Mutating a nanobody against YedF

The target is the sulfurtransferase-like selenium metabolism protein YedF, from the Terrabacteria group: MKHTQGERNLKMSGKVVCIATDKMGHGNDELGSKLMKAFVYALTEAEELPSHVLLYNGGAYLSQEGAETVEDLKKLEEKGVEILTCGTCTEFFNISETVAVGAITNMYEIVEICTEADSVIRP

The starting binder is a nanobody, numbered sequentially along its chain: QWQLVESGGGLVQAGGSLRLSCTASGFTARIYDVGWYRQTAGNEREWVAFIRGGGYTGYADSVKGRFTISRDNAKNTVYLQMNSLKPEDTAVYYCATYRYLEFGNEEYWGQGTPVTVSS

Co-folded model of the target and the binder:
């Protein structure tokens, strides 16, 4: 699917958040889940928002119906942050139809966004 | 199986309006990119507009300000509202989407709906 340069020119020059897991850090899984929820919440309060939040692998679960992060991801979307979930990942986990926020993307778009970003944040 | 069906094409005088519909079956259109394309005789298909999950939209320069893409999630349908139509908008209009696969993407296209804008 082709997107015009005009639709992306202002959003491609900024911070990008890449979330590859639903548990922030290594160690205790219950704590890691709480930390990831807190991270997404804190993003909604940031003075400078990222242009994109990219969700892949375990991170794809953050945009799922019922996930504790969905409300905060919707807040980010309302403020102009593009929430994108890897389609290969949602097909693999069989969760495409229950994505609750944002859009599904592919790895080519993820690579383009990351390589054009000013900085990439990986919690 | 994923299918797209366009409707709403027809004959209209220059300056008039038409609304095209693209109804999806076999998948939830809300979460995938859906685009409109058009093709005139002897030419390649050209991109017109797209809509993405979350309502993000884009338009080709030739249609900005005249065409509006929108979505009705309850009907699993994407619309293209075409206003201020010109004879050069005459084409067969197609909607399309992607299904993401492990190695690449599958493209799904509707059958097309003809639009004729008379001067």
């Amino acid at each position: 699917m082709k997107h015009t340069q005009g639709e992306r020119n202002l959003k491609m020059s900024g911070k990008v958040v890449c979330i590859a897991t639903d548990k922030m850090g290594h160690g205790n899984d219950e704590l890691g889940s709480k930390l990831m929820k807190a991270f997404v919440y804190a993003l909604t309060e940031a003075e400078e928002l990222p242009s994109h939040v990219l969700l892949y692998n375990g991170g794809a679960y953050l945009s799922q119906e019922g996930a504790e992060t969905v409300e905060d991801l919707k807040k980010l979307e309302e403020k102009g942050v593009e929430i994108l979930t890897c389609g290969t990942c949602t097909e693999f986990f069989n969760i495409s139809e229950t994505v609750a926020v944002g859009a599904i993307t592919n790895m080519y778009e993820i690579v383009e966004i990351c390589t054009e970003a000013d900085s990439v944040i990986r919690p | 199986q994923w299918q797209l069906v366009e409707s709403g094409g027809g004959l209209v005088q220059a300056g008039g309006s038409l609304r095209l519909s693209c109804t999806a079956s076999g998948f939830t259109a809300r979460i995938y990119d859906v685009g409109w394309y058009r093709q005139t005789a002897g030419n390649e298909r050209e991109w017109v507009a797209f809509i993405r999950g979350g309502g993000y939209t884009g338009y080709a320069d030739s249609v900005k300000g005249r065409f509006t893409i929108s979505r009705d999630n309850a009907k699993n349908t994407v619309y293209l509202q075409m206003n201020s139509l010109k004879p050069e908008d005459t084409a067969v209009y197609y909607c399309a989407t992607y299904r993401y696969l492990e190695f690449g993407n599958e493209e799904y296209w509707g059958q097309g709906t003809p639009v004729t804008v008379s001067s």

All structures and changes in binding described here are computed predictions, unconfirmed by measurement.

1. Binder Tyr32 rests against target Ile104, while binder Tyr56 contacts target Glu7 and Glu82 and hydrogen-bonds to the former's backbone. Is predicted binding impaired by mutating tyrosine 32 to glutamate and tyrosine 56 to asparagine? Result: Yes, severely, and no reliable pose emerges. Losing aromatic packing may be responsible, but the two mutations cannot be separated.

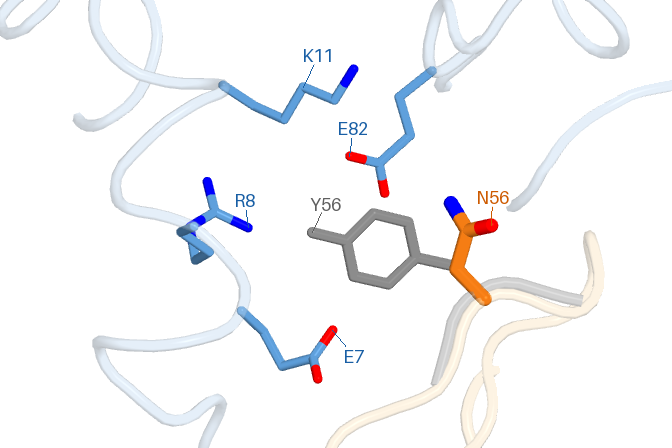
Tyrosine 56 to asparagine, overlaid on the earlier pose near target Glu7 and Glu82, with the old side chain gray, the new orange and target residues blue. In every panel, a dashed line is a polar contact in that particular model; a bond that most other predictions lack is treated as absent in the text.

2. Is predicted binding lower or higher after mutating only tyrosine 56 to aspartate, beside target Glu7 and Glu82? Result: Lower, and the pose is uncertain. The two glutamates probably repel the added negative charge.

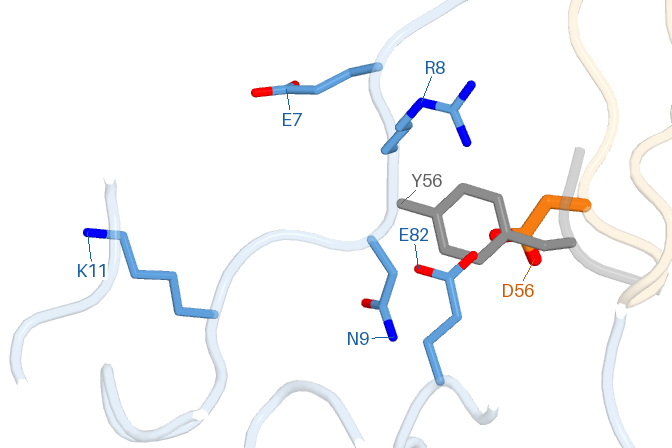
Tyrosine 56 to aspartate, near target Glu7, Arg8 and Glu82.

3. Binder Gly58 grazes target Glu7. Is modelled binding diminished in the glycine 58 to tyrosine variant? Result: Yes, diminished. There is no dependable pose to explain why, though a bulky ring may not fit here.

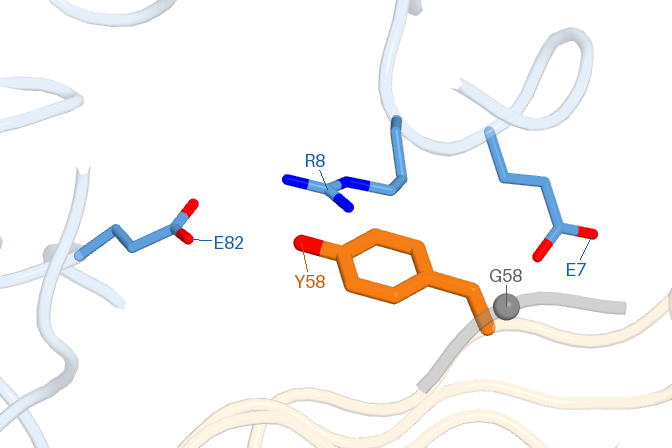
Glycine 58 to tyrosine, near target Glu7, Arg8 and Glu82.

4. Binder Arg52 forms salt bridges with target Glu82 and Glu109 and lies against Leu84 and Ala103; binder Glu102 hardly reaches target Thr88. Does mutating arginine 52 to lysine and glutamate 102 to isoleucine give a predicted binder at least as good as the running best? Result: Yes, a better one, which becomes the running best. Lys52 keeps only the Glu109 bridge, and Ile102 settles against target Thr88 and Phe92. Binder Trp47 and Arg99 gain packing with target His3 and Glu91, respectively. A hydrophobic residue at 102 plausibly suits that patch better than an acid, though neither mutation is tested alone.

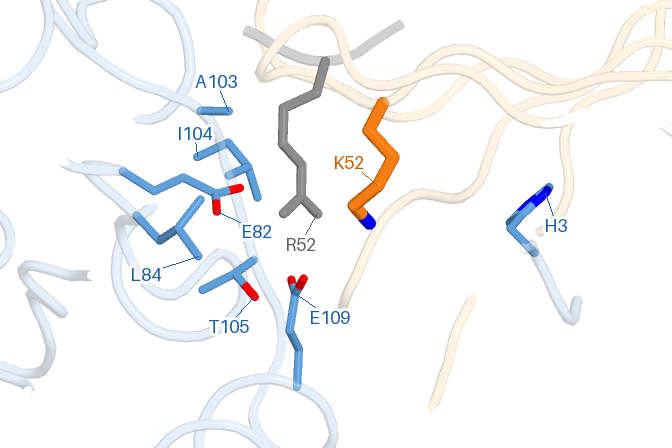
Arginine 52 to lysine, near target Glu82, Leu84 and Glu109.

5. Binder Gly53 brushes target Ala103. Would mutating glycine 53 to asparagine hurt the binder's predicted grip? Result: Yes, it would weaken it greatly, leaving no convincing pose. The loop may need glycine's small size or backbone flexibility.

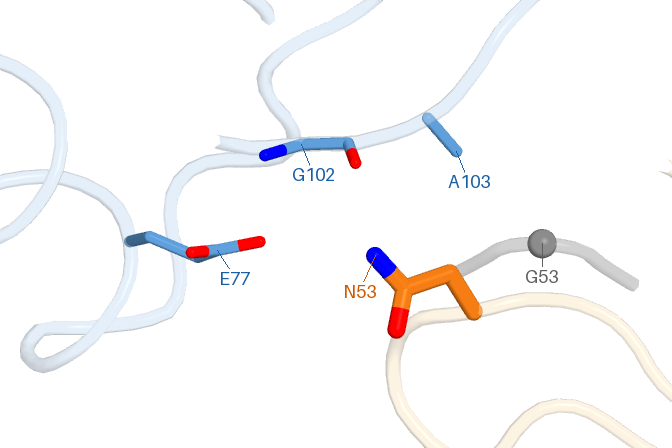
Glycine 53 to asparagine, overlaid on the earlier pose near target Gly102 and Ala103.

6. Binder Ile31 touches target Val99 and Ile104, pairing backbones with the latter. Binder Tyr56 now lies along target Gly6, Glu7 and Arg8, hydrogen-bonding to the Arg8 backbone. Is mutating isoleucine 31 to arginine and tyrosine 56 to arginine harmful or helpful to the modelled complex? Result: Helpful, and both are carried forward. Arg31 keeps the old contacts, reaches target Ala100 and Val101, and hydrogen-bonds to the backbones of target Val99 and Gly102. Arg56 finds no stable partner, and binder Trp47 and Phe50 lose target His3. Arginine's reach and hydrogen-bond donors at 31 may outweigh those losses, but its effect is not isolated.

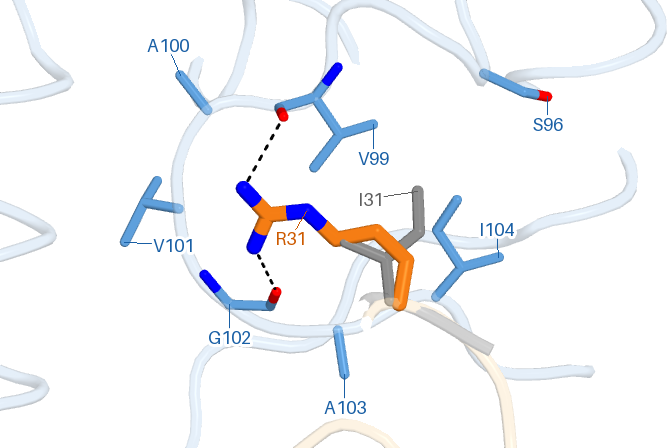
Isoleucine 31 to arginine, near target Val99, Gly102 and Ile104.

7. Binder Leu101 leans on target Glu91, and its backbone hydrogen-bonds to target Thr88. Is predicted binding impaired by mutating leucine 101 to glycine? Result: No, it is preserved, and the running best stands. Gly101 only skims both residues, suggesting that leucine's contacts add little.

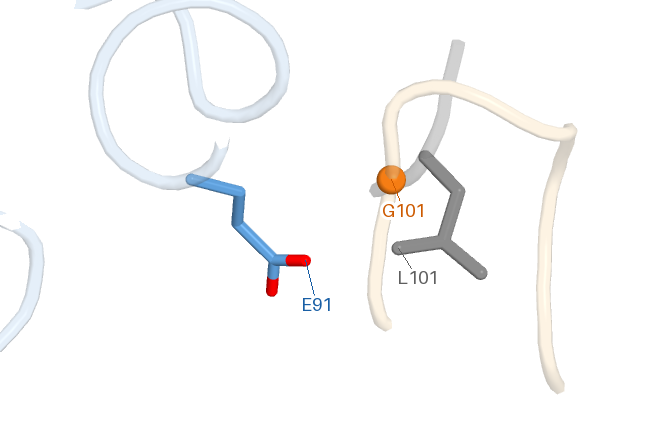
Leucine 101 to glycine, near target Glu91, with the earlier binder overlaid on the new pose.

8. Binder Ile102 sits against target Thr88 and Phe92. Is computed binding lower or higher after mutating isoleucine 102 to leucine? Result: Essentially the same, so isoleucine stays. Leucine retains only Thr88, apparently enough for a similarly hydrophobic side chain.

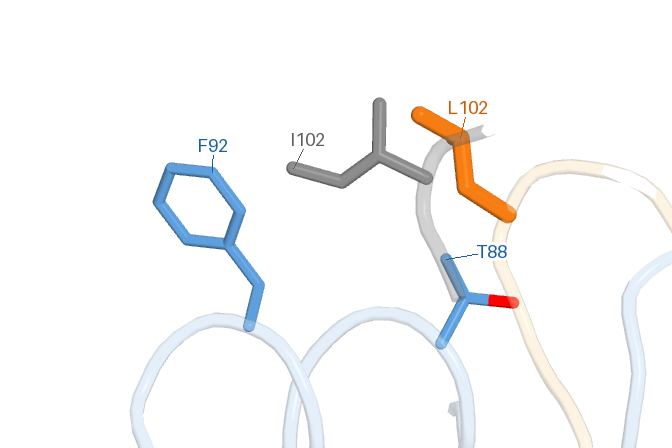
Isoleucine 102 to leucine, near target Thr88 and Phe92.

9. Binder Gly54 and Asn105 lightly touch target Ala103 and Asn106, respectively. Is predicted binding diminished by mutating glycine 54 to tyrosine and asparagine 105 to serine? Result: Yes, diminished. Tyr54 gains packing with target Glu82, Leu84 and Ala103, but Ser105 has no lasting contact and binder Leu101 leaves target Glu91. These contacts do not readily explain the decline; replacing glycine may strain the loop.

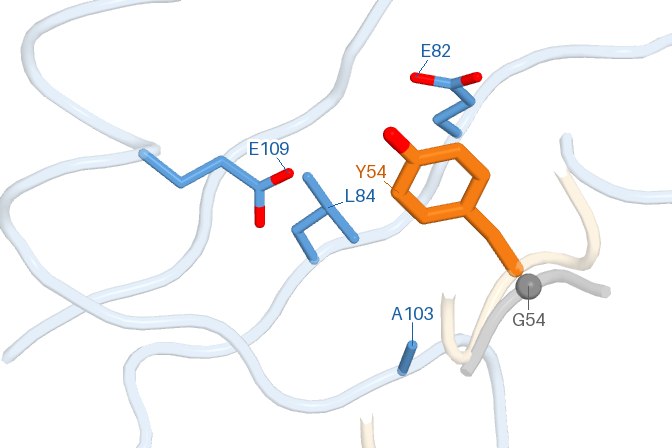
Glycine 54 to tyrosine, near target Glu82, Leu84 and Ala103.

10. Binder Lys52 pairs with target Glu109, and binder Ile102 contacts target Thr88 and Phe92. With lysine 52 to arginine and isoleucine 102 to glycine, does predicted binding at least match the running best? Result: No, it falls far short. Arg52 keeps the salt bridge, but Gly102 offers only a backbone hydrogen bond to Thr88. The pose moves, and binder Arg99 loses its packing against target Glu91. Removing the hydrophobic side chain is a likely, unisolated cause.

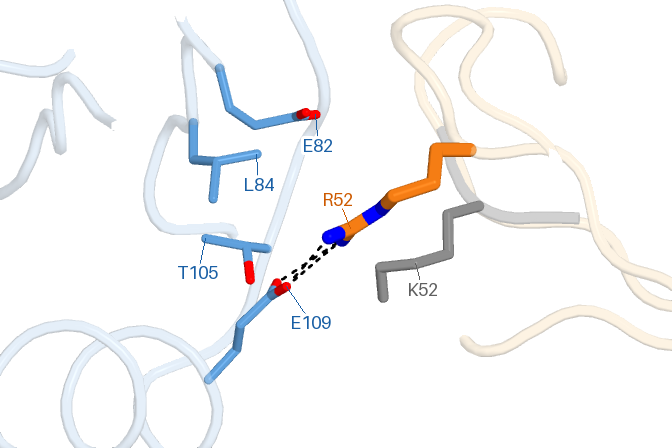
Lysine 52 to arginine, near target Glu82 and Glu109.

11. Binder Leu101 still contacts target Glu91 and bonds through its backbone to target Thr88. Would mutating leucine 101 to threonine hurt the modelled grip? Result: No, it would improve it, and this becomes the running best. Thr101 merely grazes Thr88, so the contacts do not explain the gain.

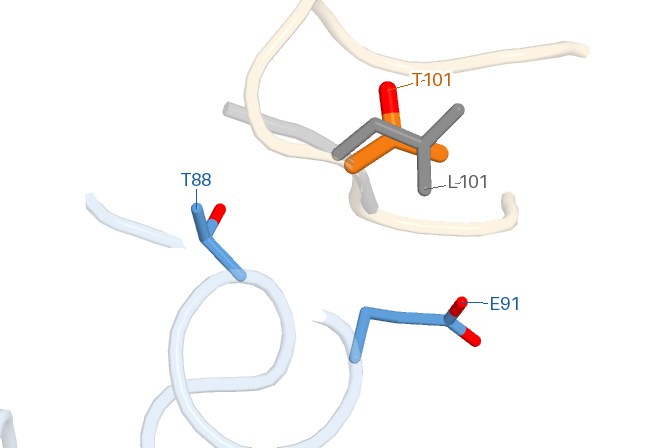
Leucine 101 to threonine, near target Thr88 and Glu91.

12. Binder Ile102 meets target Thr88 and Phe92, while binder Asn105 skims target Asn106 and Tyr108. Is mutating isoleucine 102 to leucine and asparagine 105 to tryptophan harmful or helpful to the predicted complex? Result: Harmful. Leu102 loses Phe92, although Trp105 rests on Tyr108 and binder Thr101 gains a backbone hydrogen bond to Thr88. Since leucine is neutral in step 8, tryptophan's bulk is the likelier problem.

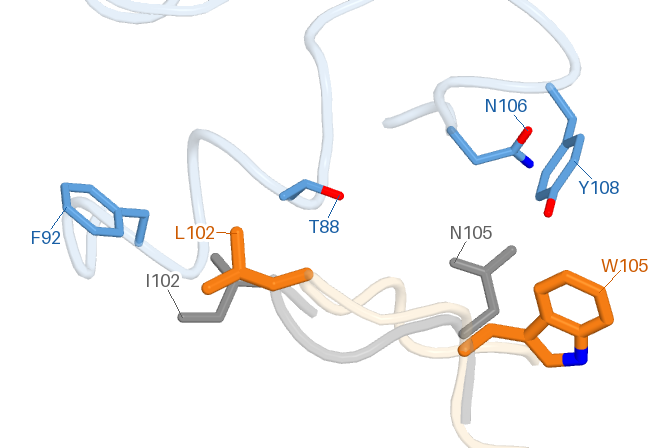
Isoleucine 102 to leucine and asparagine 105 to tryptophan, near target Thr88, Phe92, Asn106 and Tyr108.

13. Binder Arg31 hydrogen-bonds to target Val99, Gly102 and Ile104, and binder Phe50 now lies along target His3, Thr4 and Gln5. Is computed binding diminished by mutating arginine 31 to leucine and phenylalanine 50 to glutamine? Result: No, it is about the same, and the running best stands. Leu31 keeps packing against Val99 and Ile104 and the backbone pairing, but arginine's side-chain bonds vanish and Gln50 has no steady partner. An accompanying shift in pose may compensate.

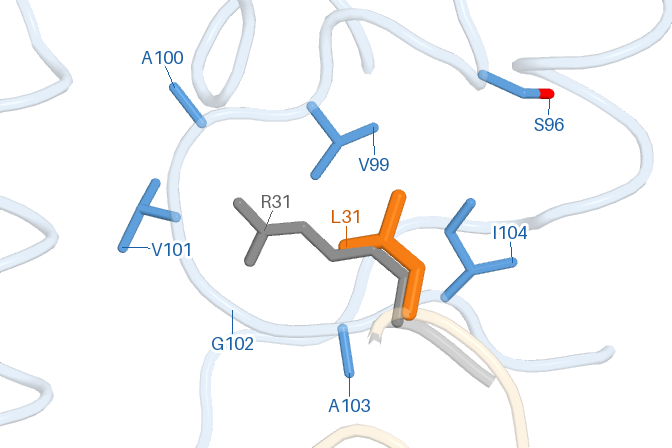
Arginine 31 to leucine, near target Val99, Gly102 and Ile104.

14. Binder Tyr32 rests on target Ile104, and binder Gly53 just reaches target Ala103. Is predicted binding lower or higher after mutating tyrosine 32 to histidine and glycine 53 to leucine? Result: Much lower, with no trustworthy pose. Lost packing at 32 or crowding at 53 could each contribute, echoing steps 1 and 5.

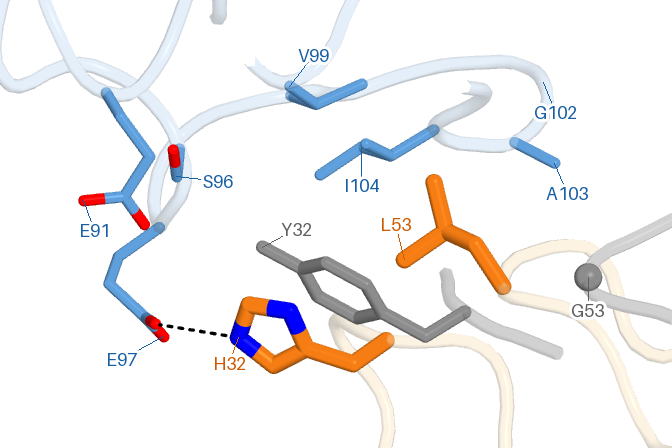
Tyrosine 32 to histidine and glycine 53 to leucine, near target Ala103 and Ile104.

15. Binder Arg56 now forms a salt bridge with target Glu82 but sits near the like-charged target Arg8; binder Asn105 brushes target Asn106 and Tyr108. Is modelled binding diminished by mutating arginine 56 to serine and asparagine 105 to aspartate? Result: No, it holds level, and neither mutation is kept. Ser56 makes no stable contact, while Asp105 hydrogen-bonds to Asn106. Losing both an attraction and a repulsion at 56 may roughly cancel out.

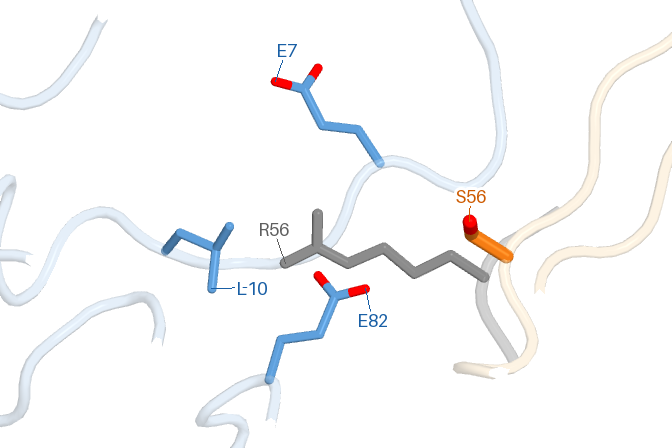
Arginine 56 to serine, near target Glu7, Leu10 and Glu82.

16. Binder Phe27 scarcely contacts target Glu97. Is the phenylalanine 27 to arginine variant expected to bind at least as well as the running best? Result: No, it falls short. Arg27 forms salt bridges with target Glu91 and Glu97, but binder Thr28 loses its hydrogen bond to Glu97. Exposed bridges may not repay that loss, and phenylalanine may also support its own loop.

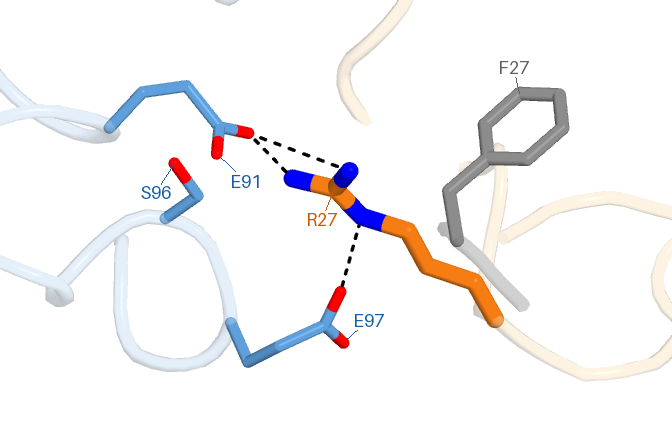
Phenylalanine 27 to arginine, near target Glu91 and Glu97.

17. Binder Arg31 bonds to the target backbone at Val99, Gly102 and Ile104, while binder Thr101 grazes target Thr88. Would mutating arginine 31 to leucine and threonine 101 to aspartate hurt the predicted grip? Result: Yes, badly. Leu31 keeps the same contacts as in step 13, Asp101 hardly meets Thr88, and binder Arg99 loses its packing against target Glu91. Because step 13 tolerates leucine, albeit with another mutation, repulsion between Asp101 and Glu91 is the likelier cause.

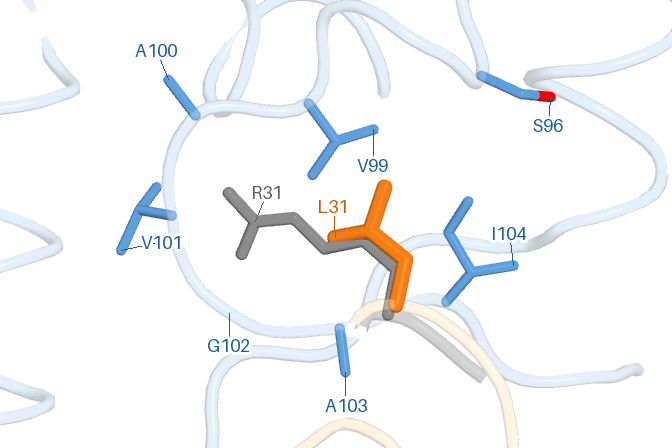
Arginine 31 to leucine, near target Val99, Val101 and Ile104.

The best design overall comes from step 11, carries Arg31, Lys52, Arg56, Thr101 and Ile102, and is predicted to bind far better than the start: QWQLVESGGGLVQAGGSLRLSCTASGFTARRYDVGWYRQTAGNEREWVAFIKGGGRTGYADSVKGRFTISRDNAKNTVYLQMNSLKPEDTAVYYCATYRYTIFGNEEYWGQGTPVTVSS

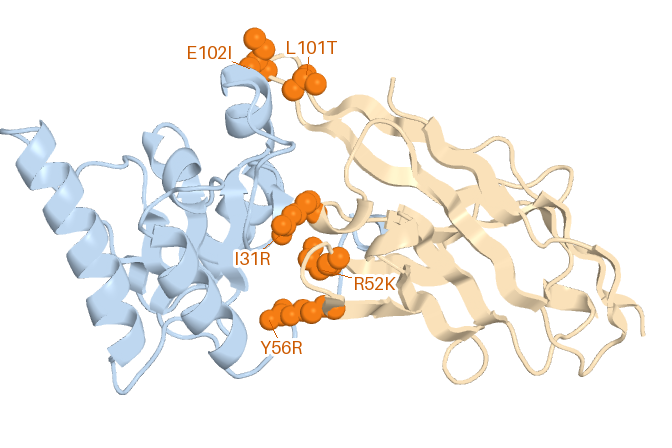
The final complex, with the target pale blue, the binder pale orange and side chains that differ from the start as orange spheres.

The predictions favor a binder that covers the target from Val99 to Asn106. Binder position 31 pairs backbones with target Ile104 and packs beside it, with arginine adding hydrogen bonds, while aromatic Tyr32 and Tyr100 meet the same residue. Around this core, binder Lys52 and Arg99 offer positive charge to target Glu109 and Glu91, and binder Thr28 hydrogen-bonds to target Glu97. The predictions also favor threonine at binder position 101 and a branched hydrophobic residue at 102, facing target Thr88 and Phe92. They disfavor aspartate at binder position 56 and probably 101, arginine in place of Phe27, and the larger residues tried at Gly53 and Gly58. On the weaker evidence of paired mutations, they also caution against replacing binder Tyr32 or Gly54, removing the side chain at 102, or placing tryptophan at 105.